# Mutations at the interface of a minibinder against a Rieske protein

Target, a Rieske (2Fe-2S) protein: MTEKIKVCHREELELDTRKVISAESGKEIGVFNVDGEYYAVENACPHRGGPVCNGQIQKEIKAEWRGPGNRIEEIISSVPTIACPWHGWEFKLETGEHIGDSQIYVKTYEVVVEDDNVYVIC

Starting design, a 93-residue minibinder: MDEYARRFVELLRSGEYEEAREVAREMLKKLGIDADLDEDDLRMLRRAVESRDYSKFYHIFRVHLFGFSGFRDSRKRRALRVLLVKLFERLFQ

Modelled complex:
């Protein structure tokens, strides 16, 4: 059975903020507004169970390296991420995947907006 | 620093995570970075080495070490990049 949870009016979820809600199961879900796009992620870091959604909203940094004798070049992408406040494990908000190892992830949920209210489907 | 890098690579490849963790802590301390790569971090690093994915290695090493306040010290960022190049040359050549 899926549950549809009202999070808040869309004006209450401002750019670059999040709101943490509780589902009937007792799990916590963080709902994010980044650059006008909404994301929902379970508030349980797969590392040590930390409150991943209470962490810092960031953008993914990628590296380029042309091999020996060359420096590492960093590129900041537009891909929004969340970094757990306990140990810094960082996950893409869209997919839940850990930036450094896609086999590690947090669960994501669909977000819908109806009549100017934000809902999570879980 | 070269000796620490060589030893870290050897320990990581052999799966000696307790010792690798201590060497990594000492390497980073020499750069003024107080960080701790635990066994979960080190296992991810080893998998990146096995798959020859230097970009994931870079990410795991960099991101998990700097916390959430942002890394503003340009000298520490540069020193870390130099260290990472030394590690890459031993791991991915």
């Amino acid at each position: 059975m899926t549950e549809k949870i009202k999070v808040c009016h869309r004006e209450e979820l401002e750019l670059d903020t999040r709101k943490v809600i509780s589902a009937e199961s007792g799990k916590e879900i963080g709902v994010f507004n980044v650059d006008g796009e909404y994301y929902a992620v379970e508030n349980a870091c797969p590392h040590r169970g930390g409150p991943v959604c209470n962490g810092q909203i960031q953008k993914e940094i990628k590296a380029e390296w042309r091999g020996p004798g060359n420096r590492i070049e960093e590129i900041i992408s537009s891909v929004p991420t969340i970094a757990c406040p306990w140990h810094g494990w960082e996950f893409k908000l869209e997919t839940g995947e850990h930036i450094g190892d896609s086999q590690i992830y947090v669960k994501t949920y669909e977000v819908v907006v109806e009549d100017d209210n934000v809902y999570v489907i879980c | 620093m070269d000796e620490y890098a060589r030893r870290f690579v050897e320990l990581l490849r052999s799966g000696e995570y307790e010792e690798a963790r201590e060497v990594a802590r000492e390497m980073l301390k020499k750069l003024g970075i107080d960080a701790d790569l635990d066994e979960d971090d080190l296992r991810m690093l080893r998998r990146a080495v096995e798959s020859r994915d230097y970009s994931k290695f870079y990410h795991i090493f960099r991101v998990h070490l700097f916390g959430f306040s942002g890394f503003r010290d340009s000298r520490k960022r540069r020193a870390l990049r130099v260290l990472l190049v030394k590690l890459f040359e031993r791991l991915f050549q």

The site on the target comprised strands bearing Ile61, Ala63, Glu74, Trp89 and Glu90, and loops bearing His47, Trp65, Ile72, Pro85 to His87, and His98 to Asp101. The binder met it mainly through helices 3, 4 and 5. None of these binders was made or assayed; all structures and effects on binding were computed. Each mutant was built from the best design so far, initially the starting design, and compared with it.

## M44A + Y58K + F88Y

Binder Met44 lay against the target's Trp89, His98, Asp101 and Ile104. Binder Tyr58 touched target Ala63 and Ile72 and hydrogen-bonded to Glu74, while binder Phe88 rested on target Trp65 and Ile72. When all three were replaced, predicted binding fell sharply. No reliable bound arrangement emerged, perhaps because several nonpolar contacts were disturbed at once.

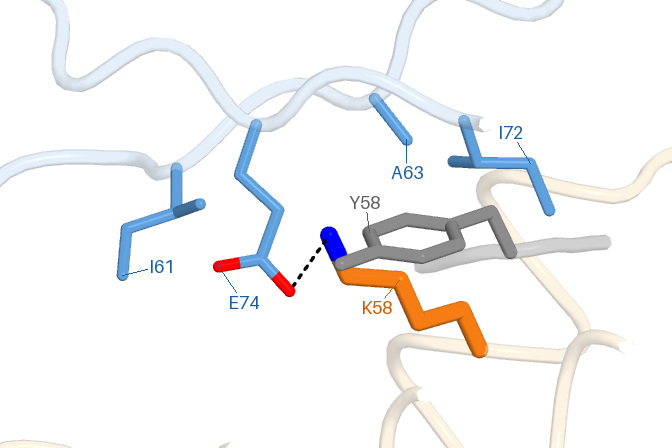
Y58K beside target Ile61, Ala63, Ile72 and Glu74, with the old side chain gray, the new one orange and target residues blue. In every panel, a dashed line is a polar contact in that particular model; the description keeps to bonds found in a majority of the models.

## D40M + H64Y

Binder Asp40 touched the target's His47 and Trp89, and binder His64 grazed target His87 and Trp89. The pair proved neutral for predicted binding and was not kept. Methionine retained the aspartate's partners, suggesting that charge was dispensable there, while the tyrosine found no lasting contact.

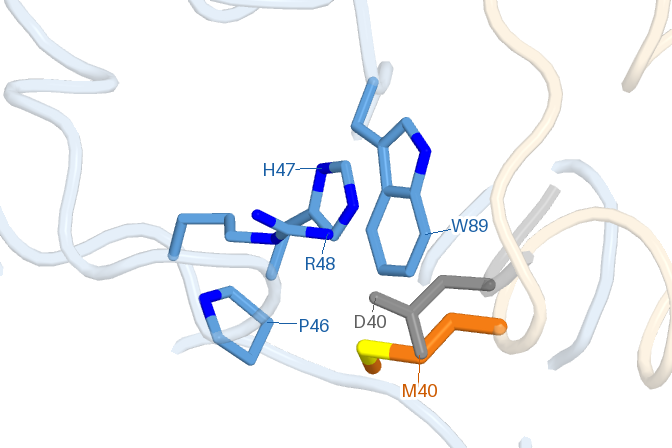
D40M with target His47, Arg48 and Trp89.

## R62E + R81K

Both binder arginines formed salt bridges with the target's Glu74, and Arg62 also touched target Ile61. These mutations scarcely altered predicted binding and were set aside. Binder Lys81 preserved its bridge, but Glu62 came near the like-charged target Glu90. New contacts between binder His59 and target Ile61 may have compensated.

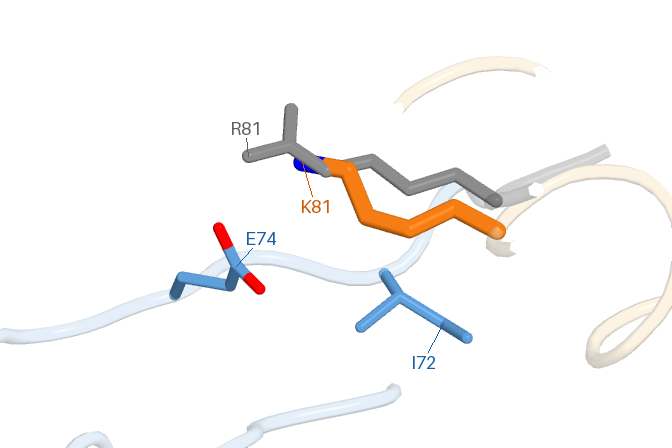
R81K with target Ile72 and Glu74.

## L84N + E89D

On helix 5, Leu84 brushed the target's Ile72, and Glu89 lay along target Trp65 and Pro68. With both mutations applied, predicted binding dropped steeply. Binder Asn84 touched target Ile72, but the shorter Asp89 no longer reached Trp65, and binder Val85 lost Ile72. Poorer coverage of this nonpolar patch was a plausible cause.

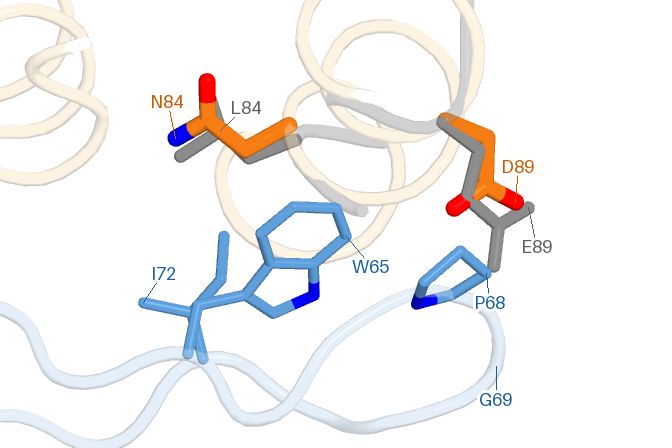
E89D and L84N with target Trp65, Pro68 and Ile72.

## G67V + V82K

Neither Gly67 in helix 4 nor Val82 in helix 5 had a persistent target contact. This mutant was a predicted upgrade and became the best design so far. Binder Val67 settled against target His87 and Gly88, while Lys82 stayed clear of the target. The valine probably filled space left empty by glycine, although it was not tried alone.

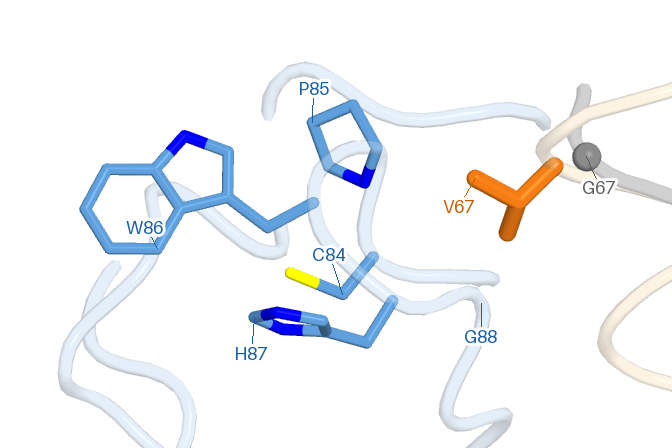
G67V with target Pro85, His87 and Gly88.

## R47K + H64Q

In this background, binder Arg47 only skimmed the target's Asp101, as binder His64 did target His87. The two mutations boosted predicted binding and were carried forward. Binder Lys47 formed a salt bridge with target Asp101 and a hydrogen bond to Gln103, whereas Gln64 had no stable partner. Better charge pairing may have contributed.

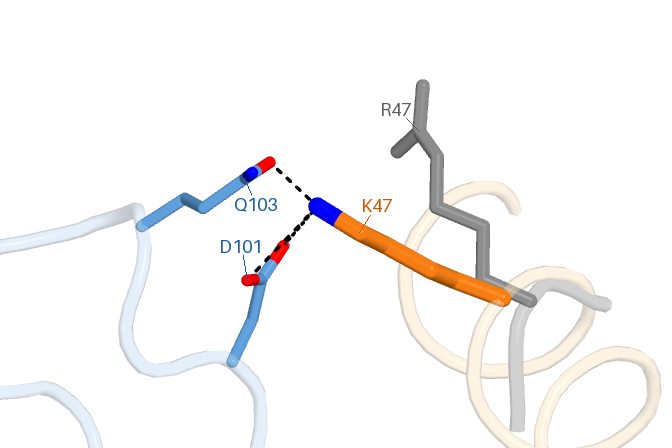
R47K with target Asp101 and Gln103.

## D38T + V67S + F92R

Binder Asp38, in a loop, hydrogen-bonded to the target's His47 and paired with its Arg48. Binder Val67 touched target His87 and Gly88, and binder Phe92 grazed target Trp65. Once these were changed, predicted binding went down greatly. Binder Arg92 reached target Trp65 and Pro68, but Thr38 lost the aspartate's polar bonds and Ser67 left the interface. Binder Tyr54 also lost its hydrogen bond to the target backbone, so several losses could have been responsible.

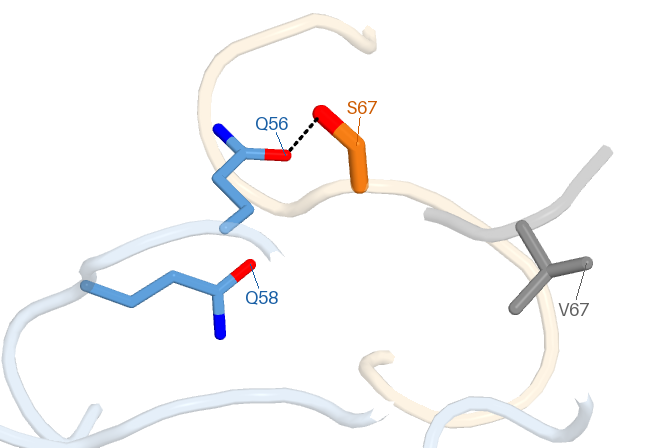
V67S with target Gln56 and Gln58, the old binder superimposed on the new pose.

## S55W + V85N

Binder Ser55 hydrogen-bonded to the backbone of target Ala63, and binder Val85 rested on target Ile72. Replacing them amounted to a major downgrade in predicted binding. The tryptophan spread over target Glu60, Lys62 and Ala63, and the asparagine bonded to the backbone of target Asn70 and Ile72. These additions apparently could not replace the serine's bond or the valine's nonpolar fit.

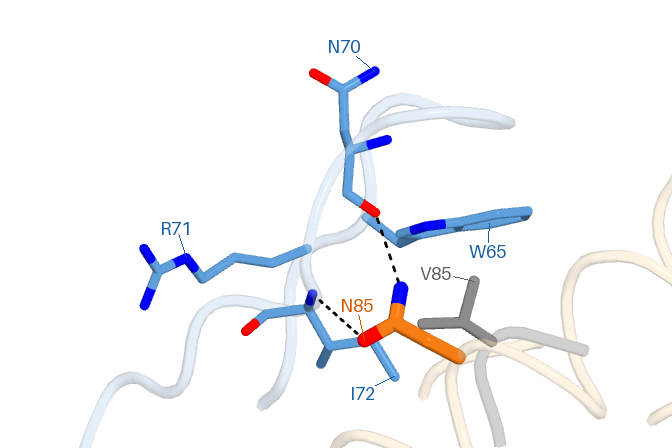
V85N with target Asn70, Arg71 and Ile72.

## A48L + V63S

Ala48 in helix 3 had no regular target partner, and Val63 in helix 4 touched target Gly88. Here the mutations raised predicted binding, giving a new best design so far. Binder Ser63 hydrogen-bonded to target Glu90, Leu48 lightly met target Gly100, and binder Met44, Tyr58 and His59 gained contacts. A small hydroxyl probably suited the nearby carboxylate better than valine did.

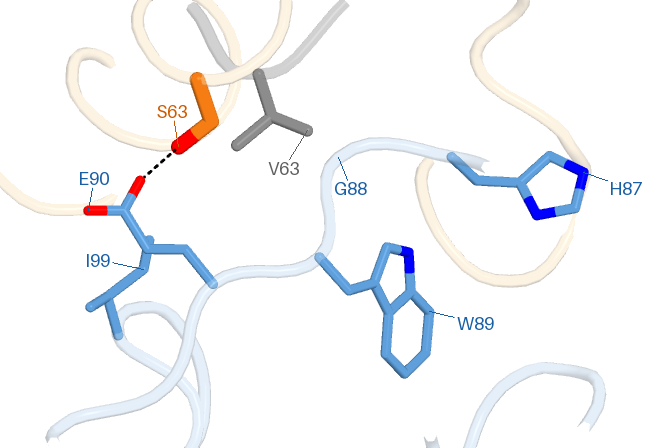
V63S with target Gly88 and Glu90.

## D41E + S55A + F92L

Binder Asp41 hydrogen-bonded to the target's Trp89, Ser55 bonded to the backbone of target Ala63, and Phe92 skimmed target Trp65. With these mutations in place, predicted binding declined markedly. Binder Glu41 kept its bond and Leu92 lay on target Trp65 and Pro68, but Ala55 and Tyr54 both lost their bonds to the target backbone. That loosening of helix 4 offered a likely explanation.

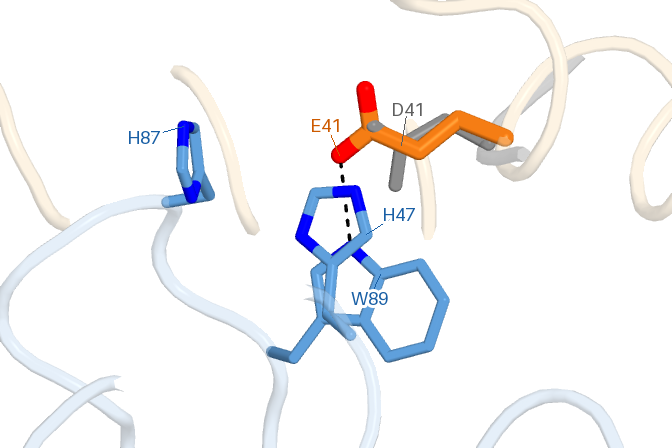
D41E with target His47, His87 and Trp89.

## F71W + K86E

Binder Phe71, in a loop, brushed the target's Gln56 and Gln58, while Lys86 in helix 5 had no lasting contact. The combination was a downgrade for predicted binding. Neither new residue engaged the target, and binder Val67 lost touch with target Pro85, but the contacts gave no clear explanation.

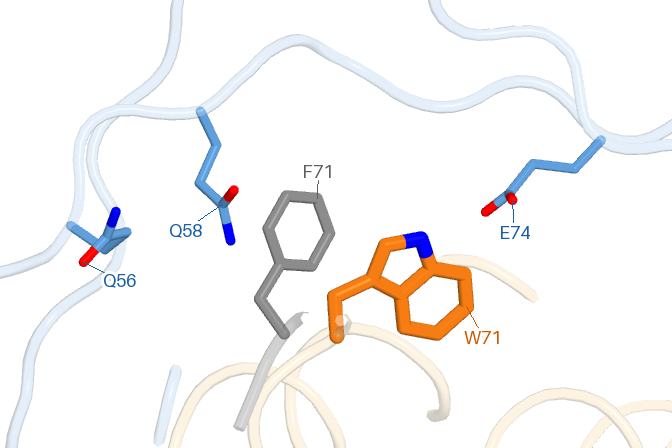
F71W with target Gln56, Gln58 and Glu74.

## D40A + F71W

Binder Asp40 lay against target His47 and Trp89, and Phe71 lightly met target Gln56 and Gln58. These mutations left predicted binding essentially unchanged and were not retained. Alanine kept only the Trp89 contact, and the new tryptophan remained peripheral. Since F71W was tolerated here, K86E became the likelier cause of the preceding decline.

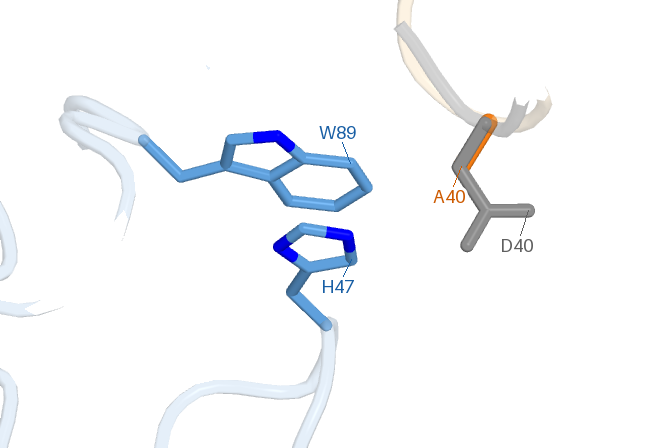
D40A with target His47 and Trp89.

## D38L + F92W

Binder Asp38 made polar bonds to target His47 and Arg48, and binder Phe92 grazed target Trp65. When both were replaced, predicted binding fell a long way. The leucine touched target His87 instead, and the tryptophan found no stable partner. As with D38T, losing the carboxylate was a plausible cause, but position 92 had changed on both occasions.

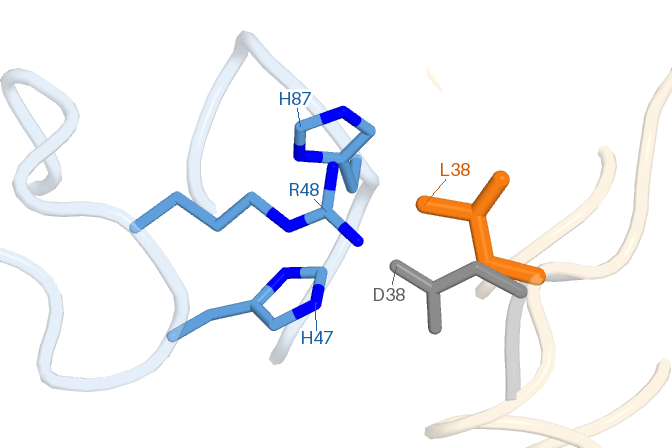
D38L with target His47, Arg48 and His87.

## V67N + R81L

Binder Val67 sat against target Pro85 and Gly88, and binder Arg81 formed a salt bridge with target Glu74. This mutant was a severe downgrade in predicted binding, and no dependable complex could be modelled. Together with V67S, it suggested that position 67 needed a nonpolar side chain, although removing the arginine may also have mattered.

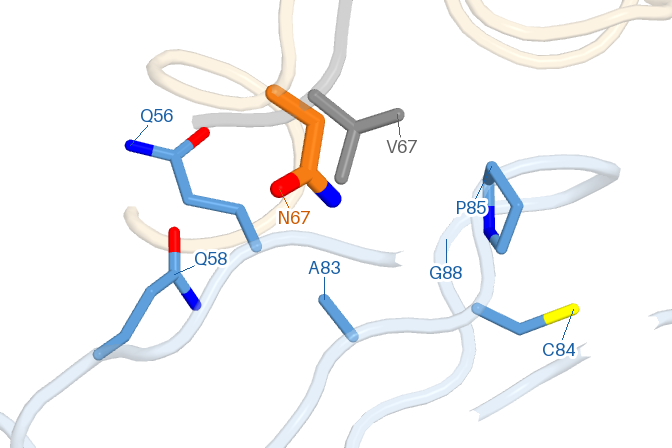
V67N with target Ala83, Cys84, Pro85 and Gly88.

## R62S + F66M

On helix 4, Arg62 touched target Ile61 and paired with Glu74, while Phe66 covered target Gln58 and Ile61. The mutations reduced predicted binding. The serine made no lasting contact, and the methionine only brushed target Gln58. Because R62E had been tolerated, lost coverage of target Ile61 seemed a better explanation than lost charge.

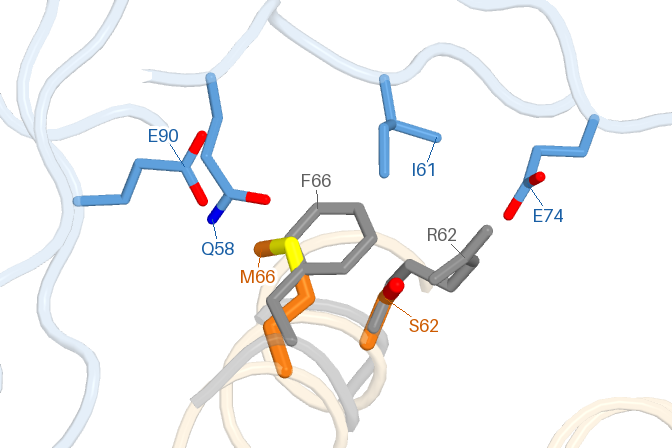
F66M and R62S with target Gln58, Ile61 and Glu74.

## I60Q + L84F

Binder Ile60 skimmed target Ile99 and Gly100, and binder Leu84 skimmed target Ile72. With both mutated, predicted binding stayed flat, and the best design so far stood. The glutamine hydrogen-bonded to target His98 and the backbone of Gly88 and Glu90, while the phenylalanine remained marginal. Binder Tyr54 lost its bond to the target backbone, possibly cancelling the gain.

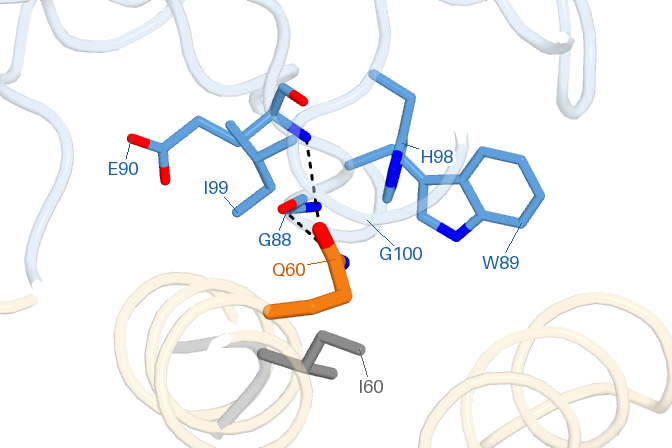
I60Q with target Gly88, Glu90 and His98.

## L48M + F88Y

Binder Leu48 grazed target Gly100, and binder Phe88 rested on target Trp65 and Ile72. Though conservative, the pair was a large predicted downgrade. Both new residues kept the same partners, but binder Met44 and Val67 lost contacts. F88Y had also appeared in the much weaker first prediction, hinting that a hydroxyl was unwelcome on this nonpolar patch.

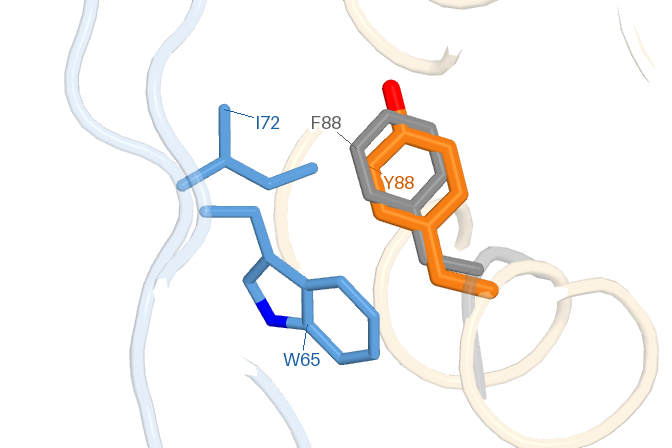
F88Y with target Trp65 and Ile72.

## E16R + D41S + M44I

Binder Glu16, in a loop, had no persistent target contact. On helix 3, Asp41 hydrogen-bonded to target Trp89, and Met44 touched target Trp89, His98, Gly100 and Asp101. These mutations strengthened predicted binding and were kept. Binder Ser41 retained the bond, Ile44 fitted against target Trp89, Gly100 and Ile104, and Arg16 stayed outside the interface. Binder Asp40 gained bonds to target His47 and Arg48, although Arg81 lost its salt bridge. The more compact side chains may have seated helix 3 better.

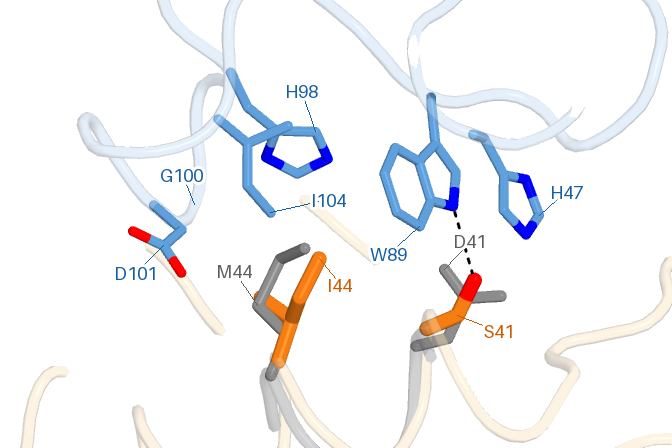
M44I and D41S with target Trp89, Gly100 and Ile104.

## The final design

The last mutant was the best overall, carrying E16R + D41S + M44I + R47K + A48L + V63S + H64Q + G67V + V82K. Its interface was modelled with confidence, and its predicted binding far exceeded that of the starting design.

Final sequence: MDEYARRFVELLRSGRYEEAREVAREMLKKLGIDADLDEDSLRILRKLVESRDYSKFYHIFRSQLFVFSGFRDSRKRRALRKLLVKLFERLFQ

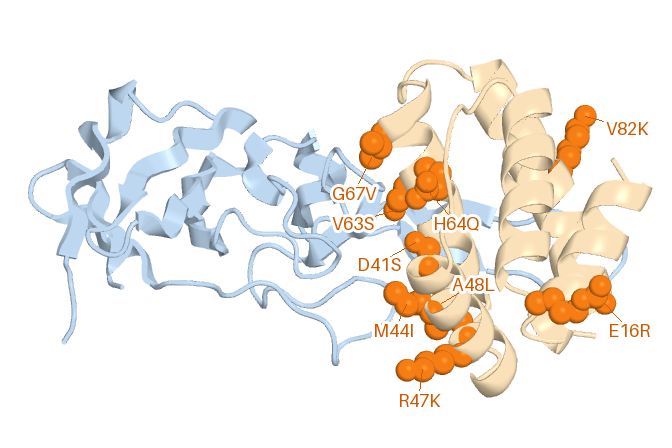
The final complex, with the target pale blue, the binder pale orange and side chains that differ from the start as orange spheres.

## What the target asks of a binder

Because mutations came in groups, the preferences at single positions remained inferences. The predictions favored nonpolar binder residues at three patches: Ile44 against target Trp89 and Ile104, Val67 against target Pro85 and Gly88, and Val85 with Phe88 against target Ile72 and Trp65. Aromatic Tyr58 and Phe66 completed the binder's packing around target Ile61 and Gln58.

Between these patches, the predictions favored well-placed polar groups: binder Asp38 at target His47, Ser41 at Trp89, Ser63 at Glu90, and Tyr54 and Ser55 at the backbone of Trp65 and Ala63. Binder position 40 tolerated very different side chains, and the salt bridges to target Glu74 appeared individually dispensable.

The predictions argued against polar residues at binder positions 67 and 85, tyrosine at 88, shortening Glu89, and replacing Asp38, Ser55 or possibly Phe92. Additional contacts did not by themselves improve predicted binding, particularly when the hydrogen bonds from helix 4 to the target backbone were lost.